# Tuning a minibinder against a bacterial SCP domain

The target was a bacterial SCP orthologue domain-containing protein from Actinomycetes, or possibly one domain of it.

Target sequence: MRDAVRVLLGALADLAPGRSVEVRVPPYGAIQCVAGPRHTRGTPPNVIETDPRTWIDLATGRSSWADAVNSGRVRASGNRADLTPYLPLAGRTPTAGAAGEA

The starting minibinder, 87 residues long: DEEEDERLIRKIRRYARDFIRFLREIRQNGDDEDNSVVVIVLINLLYRYIALAEERGYTVSNYIFFVKGDGDVAALVPLRIRKIKAQ

Predicted structure:
């Protein structure tokens, strides 16, 4: 579970590089992501916090962002704390065909 | 530009390494639904980033080969990434 959480957080950071949103999945990790203005002047930071199971389900498409927020499994604060555009991380998750010369 | 390319190549190598690690976990500990779906995510991202590297003038060999997605796992061949100088 730890490795899955950390790998998927890294993938989010790669897909949506930036420092406007922090995503926390204690106890295994946290990253910053999403392009946009930096947090300034003591405005509330954009923070998303969830548990490892919920994060894996969101990242892989087993759970929707809306359901996770509505059920309290995700705590999101700040105006930009919405990962809907980036989830699931692969978008479509088809059965992989030959990536190269197969 | 040169730093961008290095970041891209490190990303590809990291995803390949993580893919191999998750495959090894599945073989050692049996089928794990979390590990299987993480493998699918890594494959899709690897394919995307390999294509980007090729657009930027790199050759990527030892492609990722998959047999099937439903419980079958293909071997990942280590990637070789080289830049081709334009002549």
């Amino acid at each position: 579970m730890r490795d899955a959480v950390r790998v998927l957080l890294g993938a989010l950071a790669d897909l949506a590089p930036g420092r406007s949103v922090e995503v926390r999945v204690p106890p295994y990790g946290a990253i910053q992501c999403v392009a946009g203005p930096r947090h300034t002047r003591g405005t509330p930071p954009n923070v998303i916090e969830t548990d490892p199971r919920t994060w894996i389900d969101l990242a892989t498409g087993r759970s929707s962002w809306a359901d996770a927020v509505n059920s309290g499994r995700v705590r999101a604060s700040g105006n930009r704390a919405d990962l809907t555009p980036y989830l699931p991380l692969a978008g479509r998750t088809p059965t992989a065909g030959a990536a190269g010369e197969a | 530009d040169e730093e961008e390319d290095e970041r891209l190549i490190r990303k590809i190598r990291r995803y390949a390494r993580d893919f191999i690690r998750f495959l090894r976990e599945i073989r050692q500990n049996g089928d794990d639904e979390d590990n299987s779906v993480v493998v699918i995510v890594l494959i899709n991202l690897l394919y995307r980033y390999i294509a980007l590297a090729e657009e930027r003038g790199y050759t990527v060999s030892n492609y990722i080969f998959f047999v099937k997605g439903d419980g079958d796992v293909a071997a990942l061949v280590p990637l070789r990434i080289r830049k081709i100088k334009a002549q």

The site on the target was a mostly helical, nonpolar patch including A4, V7, L8, A11, L15 and L89, bordered by acidic D3 and D14 and basic R53 and R62. The binder covered it with two helices.

All structures and binding effects here were computed, so they are plausible guesses rather than measurements. Each variant was built on, and compared with, the best design so far: the incumbent.

## Variant 1

Changing V to A at position 37 and F to R at position 65 had a favorable predicted effect on binding, and both changes were kept. In the second helix, A37 still rested on target T60, while loop position 65 made no lasting contact. The binder shifted, adding packing of Y15 on target A11 and D34 on target I56. The smaller alanine may have allowed this resettling.

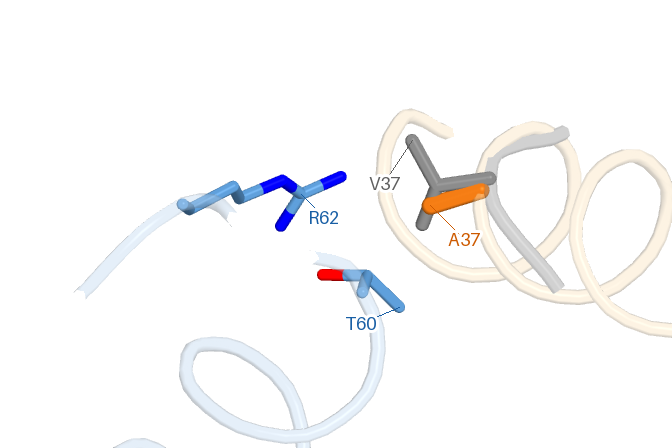
V (gray) to A (orange) at position 37 near target T60 and R62 (blue), with the old binder overlaid on the new pose. In every panel, a dashed line is a polar contact in that particular model; a bond that most other predictions lack is treated as absent in the text.

## Variant 2

With Y to F at position 15, D to T at position 34 and V to A at position 41, predicted affinity was much lower. F15 lacked the hydroxyl that had hydrogen-bonded to target D14, and T34 lost the salt bridges to target R53 and R62. A41 reached target T60 but no longer L8 or L89, and the pose moved. The incumbent stayed.

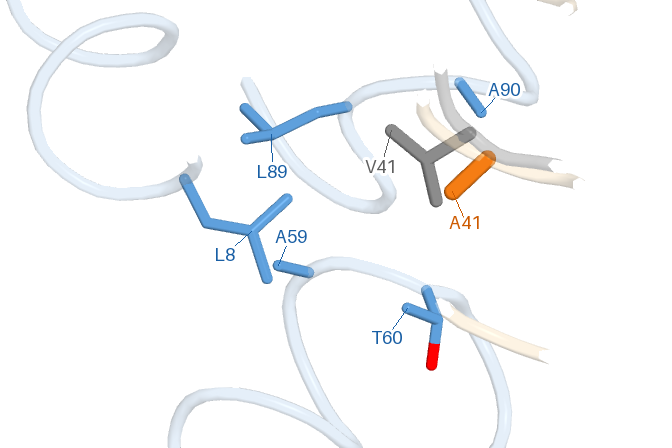
V to A at position 41, with target L8, T60 and L89.

## Variant 3

What F to K at position 22, A to E at position 37 and L to M at position 52 did was reduce modelled binding, so none was kept. K22 and E37 formed salt bridges with target D3 and R62, respectively. However, position 22 lost its nonpolar packing, M52 left target P94 and A96, and binder E33 and D34 lost their bonds to R62. The new charge pairs apparently could not compensate.

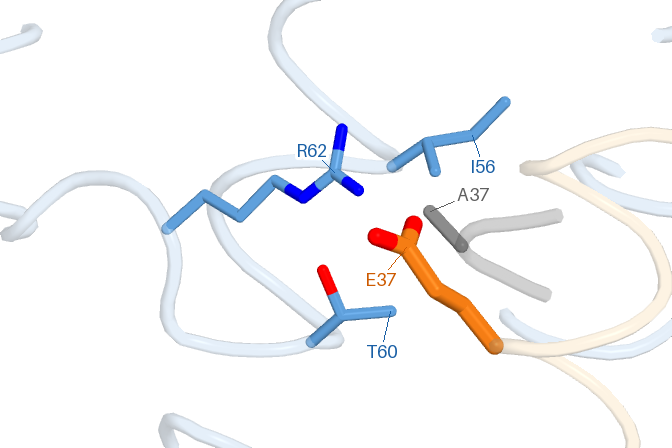
A to E at position 37, with target I56, T60 and R62.

## Variant 4

The computed effect of N to A at position 44 and R to K at position 48 was favorable, giving a new incumbent. Both second-helix residues kept their partners: A44 touched target A90, while K48 lay against target P94 and hydrogen-bonded to the backbone of A90 and R92. These contacts did not explain the gain.

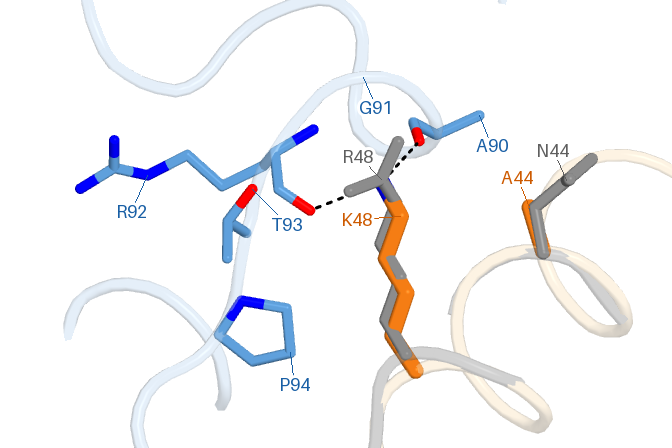
N to A at position 44 and R to K at position 48, beside target A90 through P94.

## Variant 5

Once L to I at position 52 and T to D at position 59 were in place, expected affinity was about the same, and the incumbent remained. I52 held target P94 but released T95, suggesting that contact mattered little. Strand position 59 stayed off the interface.

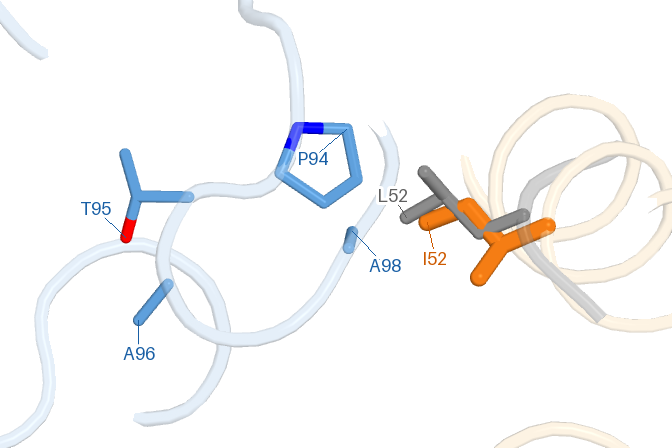
L to I at position 52, with target P94, T95 and A96.

## Variant 6

Changing Y to F at position 15 and L to I at position 45 sharply reduced predicted binding, and both were dropped. F15 again lost the hydrogen bond to target D14 and only grazed A11. I45, branching closer to the backbone than leucine, kept target L89 but lost L15. Either change could have been responsible.

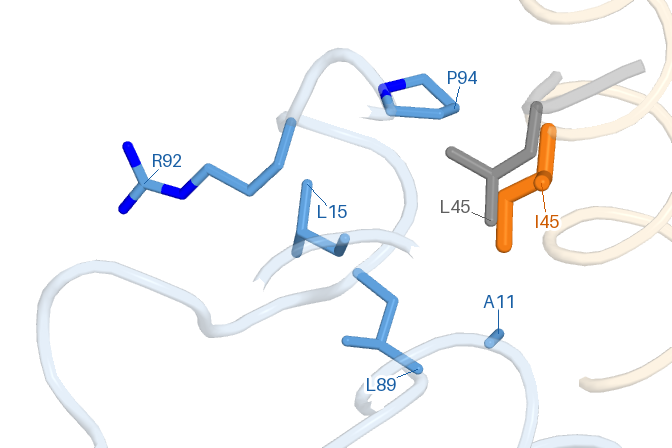
L to I at position 45, with target A11, L15 and L89.

## Variant 7

For D to N at position 18 and Y to R at position 49, the modelled effect was strongly unfavorable. Position 18 only brushed target V7 either way. Y49 had packed against target P94, a natural partner for an aromatic ring, whereas R49 merely skimmed target D14 and L15, making it the likelier cause. Neither change was kept.

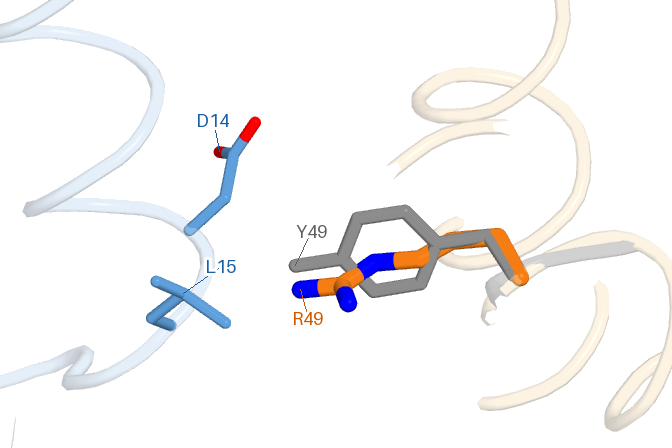
Y to R at position 49 near target D14 and L15, with the old binder overlaid on the new pose.

## Variant 8

With L to M at position 8 and D to W at position 34, predicted affinity was lower, and the incumbent held. Binder position 8 had no stable contact either way. W34 spread across target M1, P52, R53 and I56 but gave up both of aspartate's salt bridges. Charge seemed to suit this basic edge better than bulk.

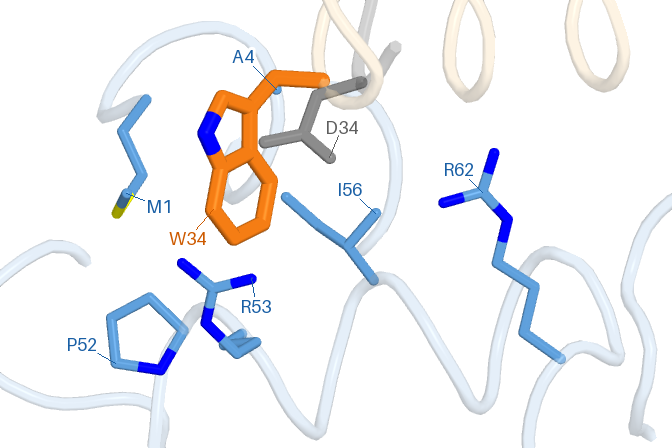
D to W at position 34, with target M1, P52, R53, I56 and R62.

## Variant 9

What F to Y at position 22 and Y to M at position 49 did was weaken expected binding, so both were discarded. F22 had covered target D3, A4 and V7, but Y22 only grazed the first two, perhaps because its hydroxyl fitted poorly. M49 lost the contact with target P94.

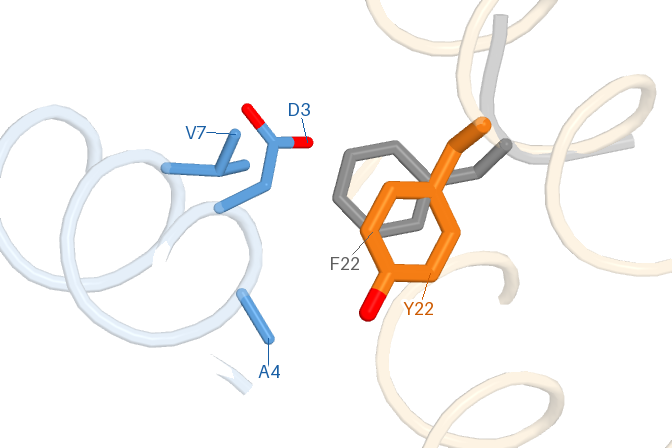
F to Y at position 22, with target D3, A4 and V7.

## Variant 10

Together, K to I at position 11, F to A at position 66 and V to I at position 67 had a favorable predicted effect, and all were carried forward. I11 leaned on target D14 as lysine had, and the two loop positions stayed off the interface. In the first helix, E4 gained contact with target A96, and R7 hydrogen-bonded to the target's D14 backbone. The benefit may have been indirect.

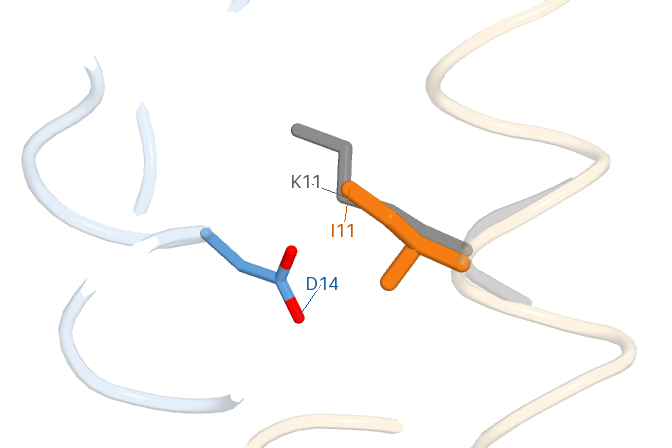
K to I at position 11, with target D14.

## Variant 11

After F to L at position 22, N to E at position 29 and Y to R at position 49, computed affinity was far lower. L22 lost nearly all the ring's packing, and position 29 remained unengaged. R49 traded target P94 for a hydrogen bond to the D14 backbone, while binder V41 and L45 each lost a leucine contact. The incumbent stood.

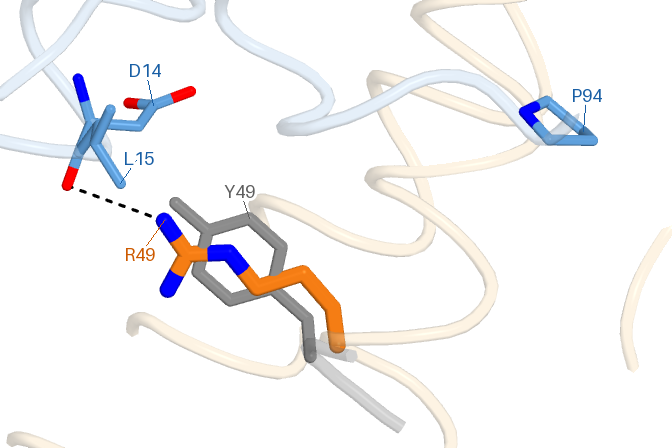
Y to R at position 49, with target D14, L15 and P94.

## Variant 12

Changing L to I at position 8 and I to M at position 50 did essentially nothing to predicted binding, and neither was adopted. Binder position 8 lost only a glancing touch on target A96, and position 50 had no regular partner.

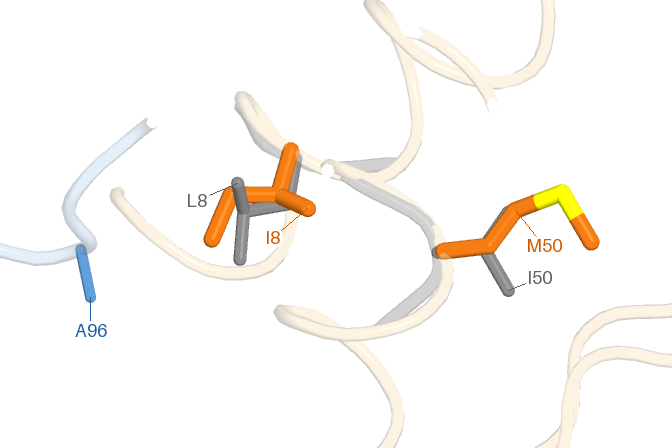
L to I at position 8 and I to M at position 50, with target A96.

## Variant 13

The modelled effect of V to L at position 39 and S to T at position 61 was neutral, leaving the incumbent in place. Neither the helix nor the strand position engaged the target consistently, before or after.

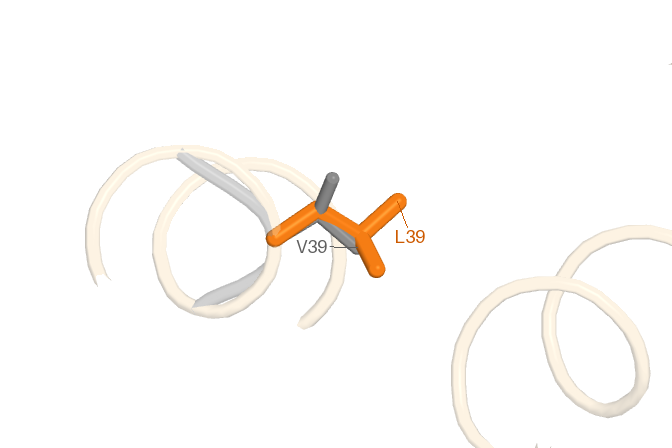
V to L at position 39, with no target residue close enough to draw.

## Variant 14

Once Y to K at position 15 and F to H at position 22 were in, expected affinity was much lower. K15 formed a salt bridge with target D14 but left A11, and H22 retained only target V7. Binder E33 and D34 also lost their bonds to target R62. A charge pair again seemed a poor substitute for ring packing, and both changes were dropped.

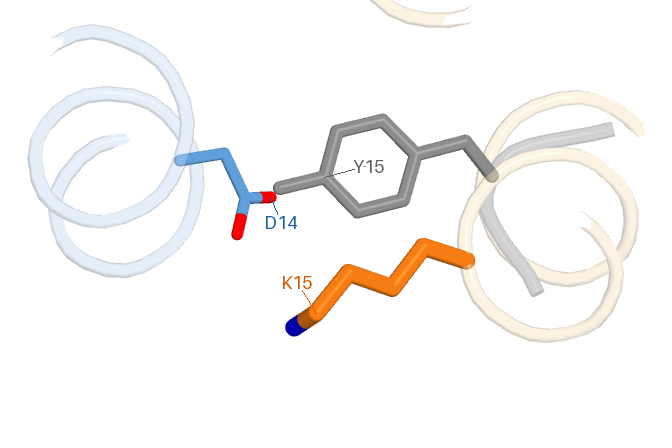
Y to K at position 15 near target D14, with the old binder overlaid on the new pose.

## Variant 15

Changing R to K at position 27, D to E at position 32 and Y to R at position 49 greatly reduced predicted binding, so none was kept. The first two changes were conservative and off the interface, which pointed to R49. It again exchanged target P94 for the D14 backbone, while binder R21 lost its salt bridge to target D3.

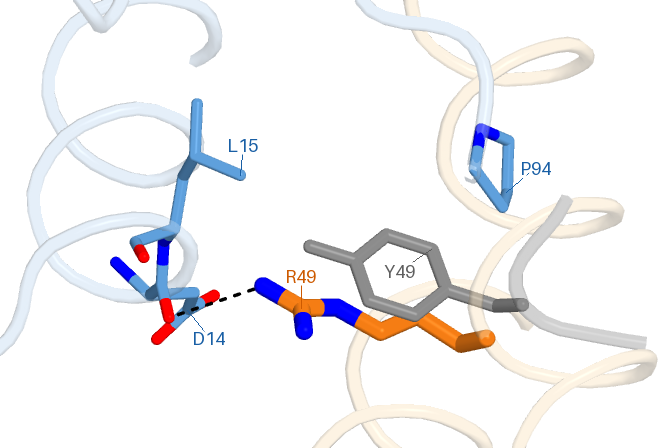
Y to R at position 49, with target D14, L15 and P94.

## Variant 16

For E to Y at position 33, L to F at position 42 and R to F at position 56, the computed effect was strongly unfavorable. Y33 replaced a backbone hydrogen bond to target R62 with packing on R53, I56 and R62 and a hydrogen bond to D57. F42 kept target V7, and F56 settled on target A96. However, binder D34 lost its bridge to R62, and A37 left target T60. The added bulk may have disturbed the fit, and the incumbent stayed.

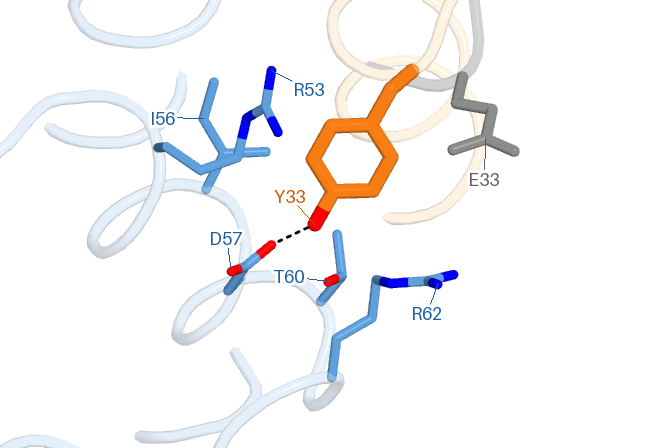
E to Y at position 33, with target R53, I56, D57 and R62.

## What this target wants

Variant 10 was the best design, with far better predicted binding than the start. It accumulated A37, R65, A44, K48, I11, A66 and I67, none tested alone.

Final sequence: DEEEDERLIRIIRRYARDFIRFLREIRQNGDDEDNSAVVIVLIALLYKYIALAEERGYTVSNYIRAIKGDGDVAALVPLRIRKIKAQ

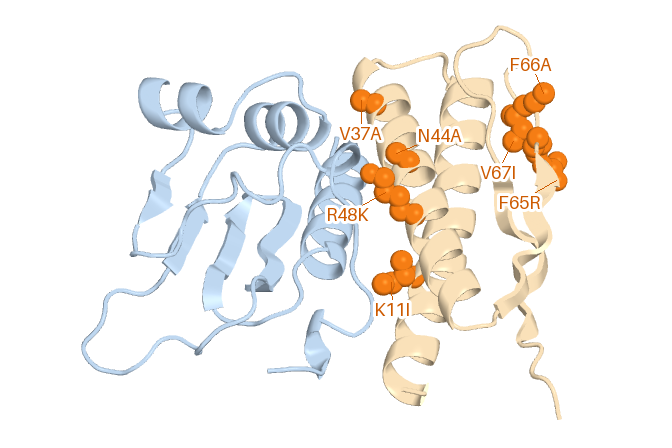
The final complex, with the target pale blue, the binder pale orange and side chains that differ from the start as orange spheres.

The predictions favored three aromatic binder residues: Y15 on target A11 and D14, F22 on target D3, A4 and V7, and Y49 on target P94. Aliphatic V38, V41, L42 and L45 covered the nonpolar patch, with alanine sufficient at positions 37 and 44. At the edges, basic R14 and R21 met target D14 and D3, acidic D34 met target R53 and R62, and K48 bonded to the target's backbone.

The predictions argued against replacing those rings, especially with arginine at position 49, and against breaking the salt bridge from D34 to target R62. Although changes always came in groups, every variant that did either fared worse, even when it gained new contacts.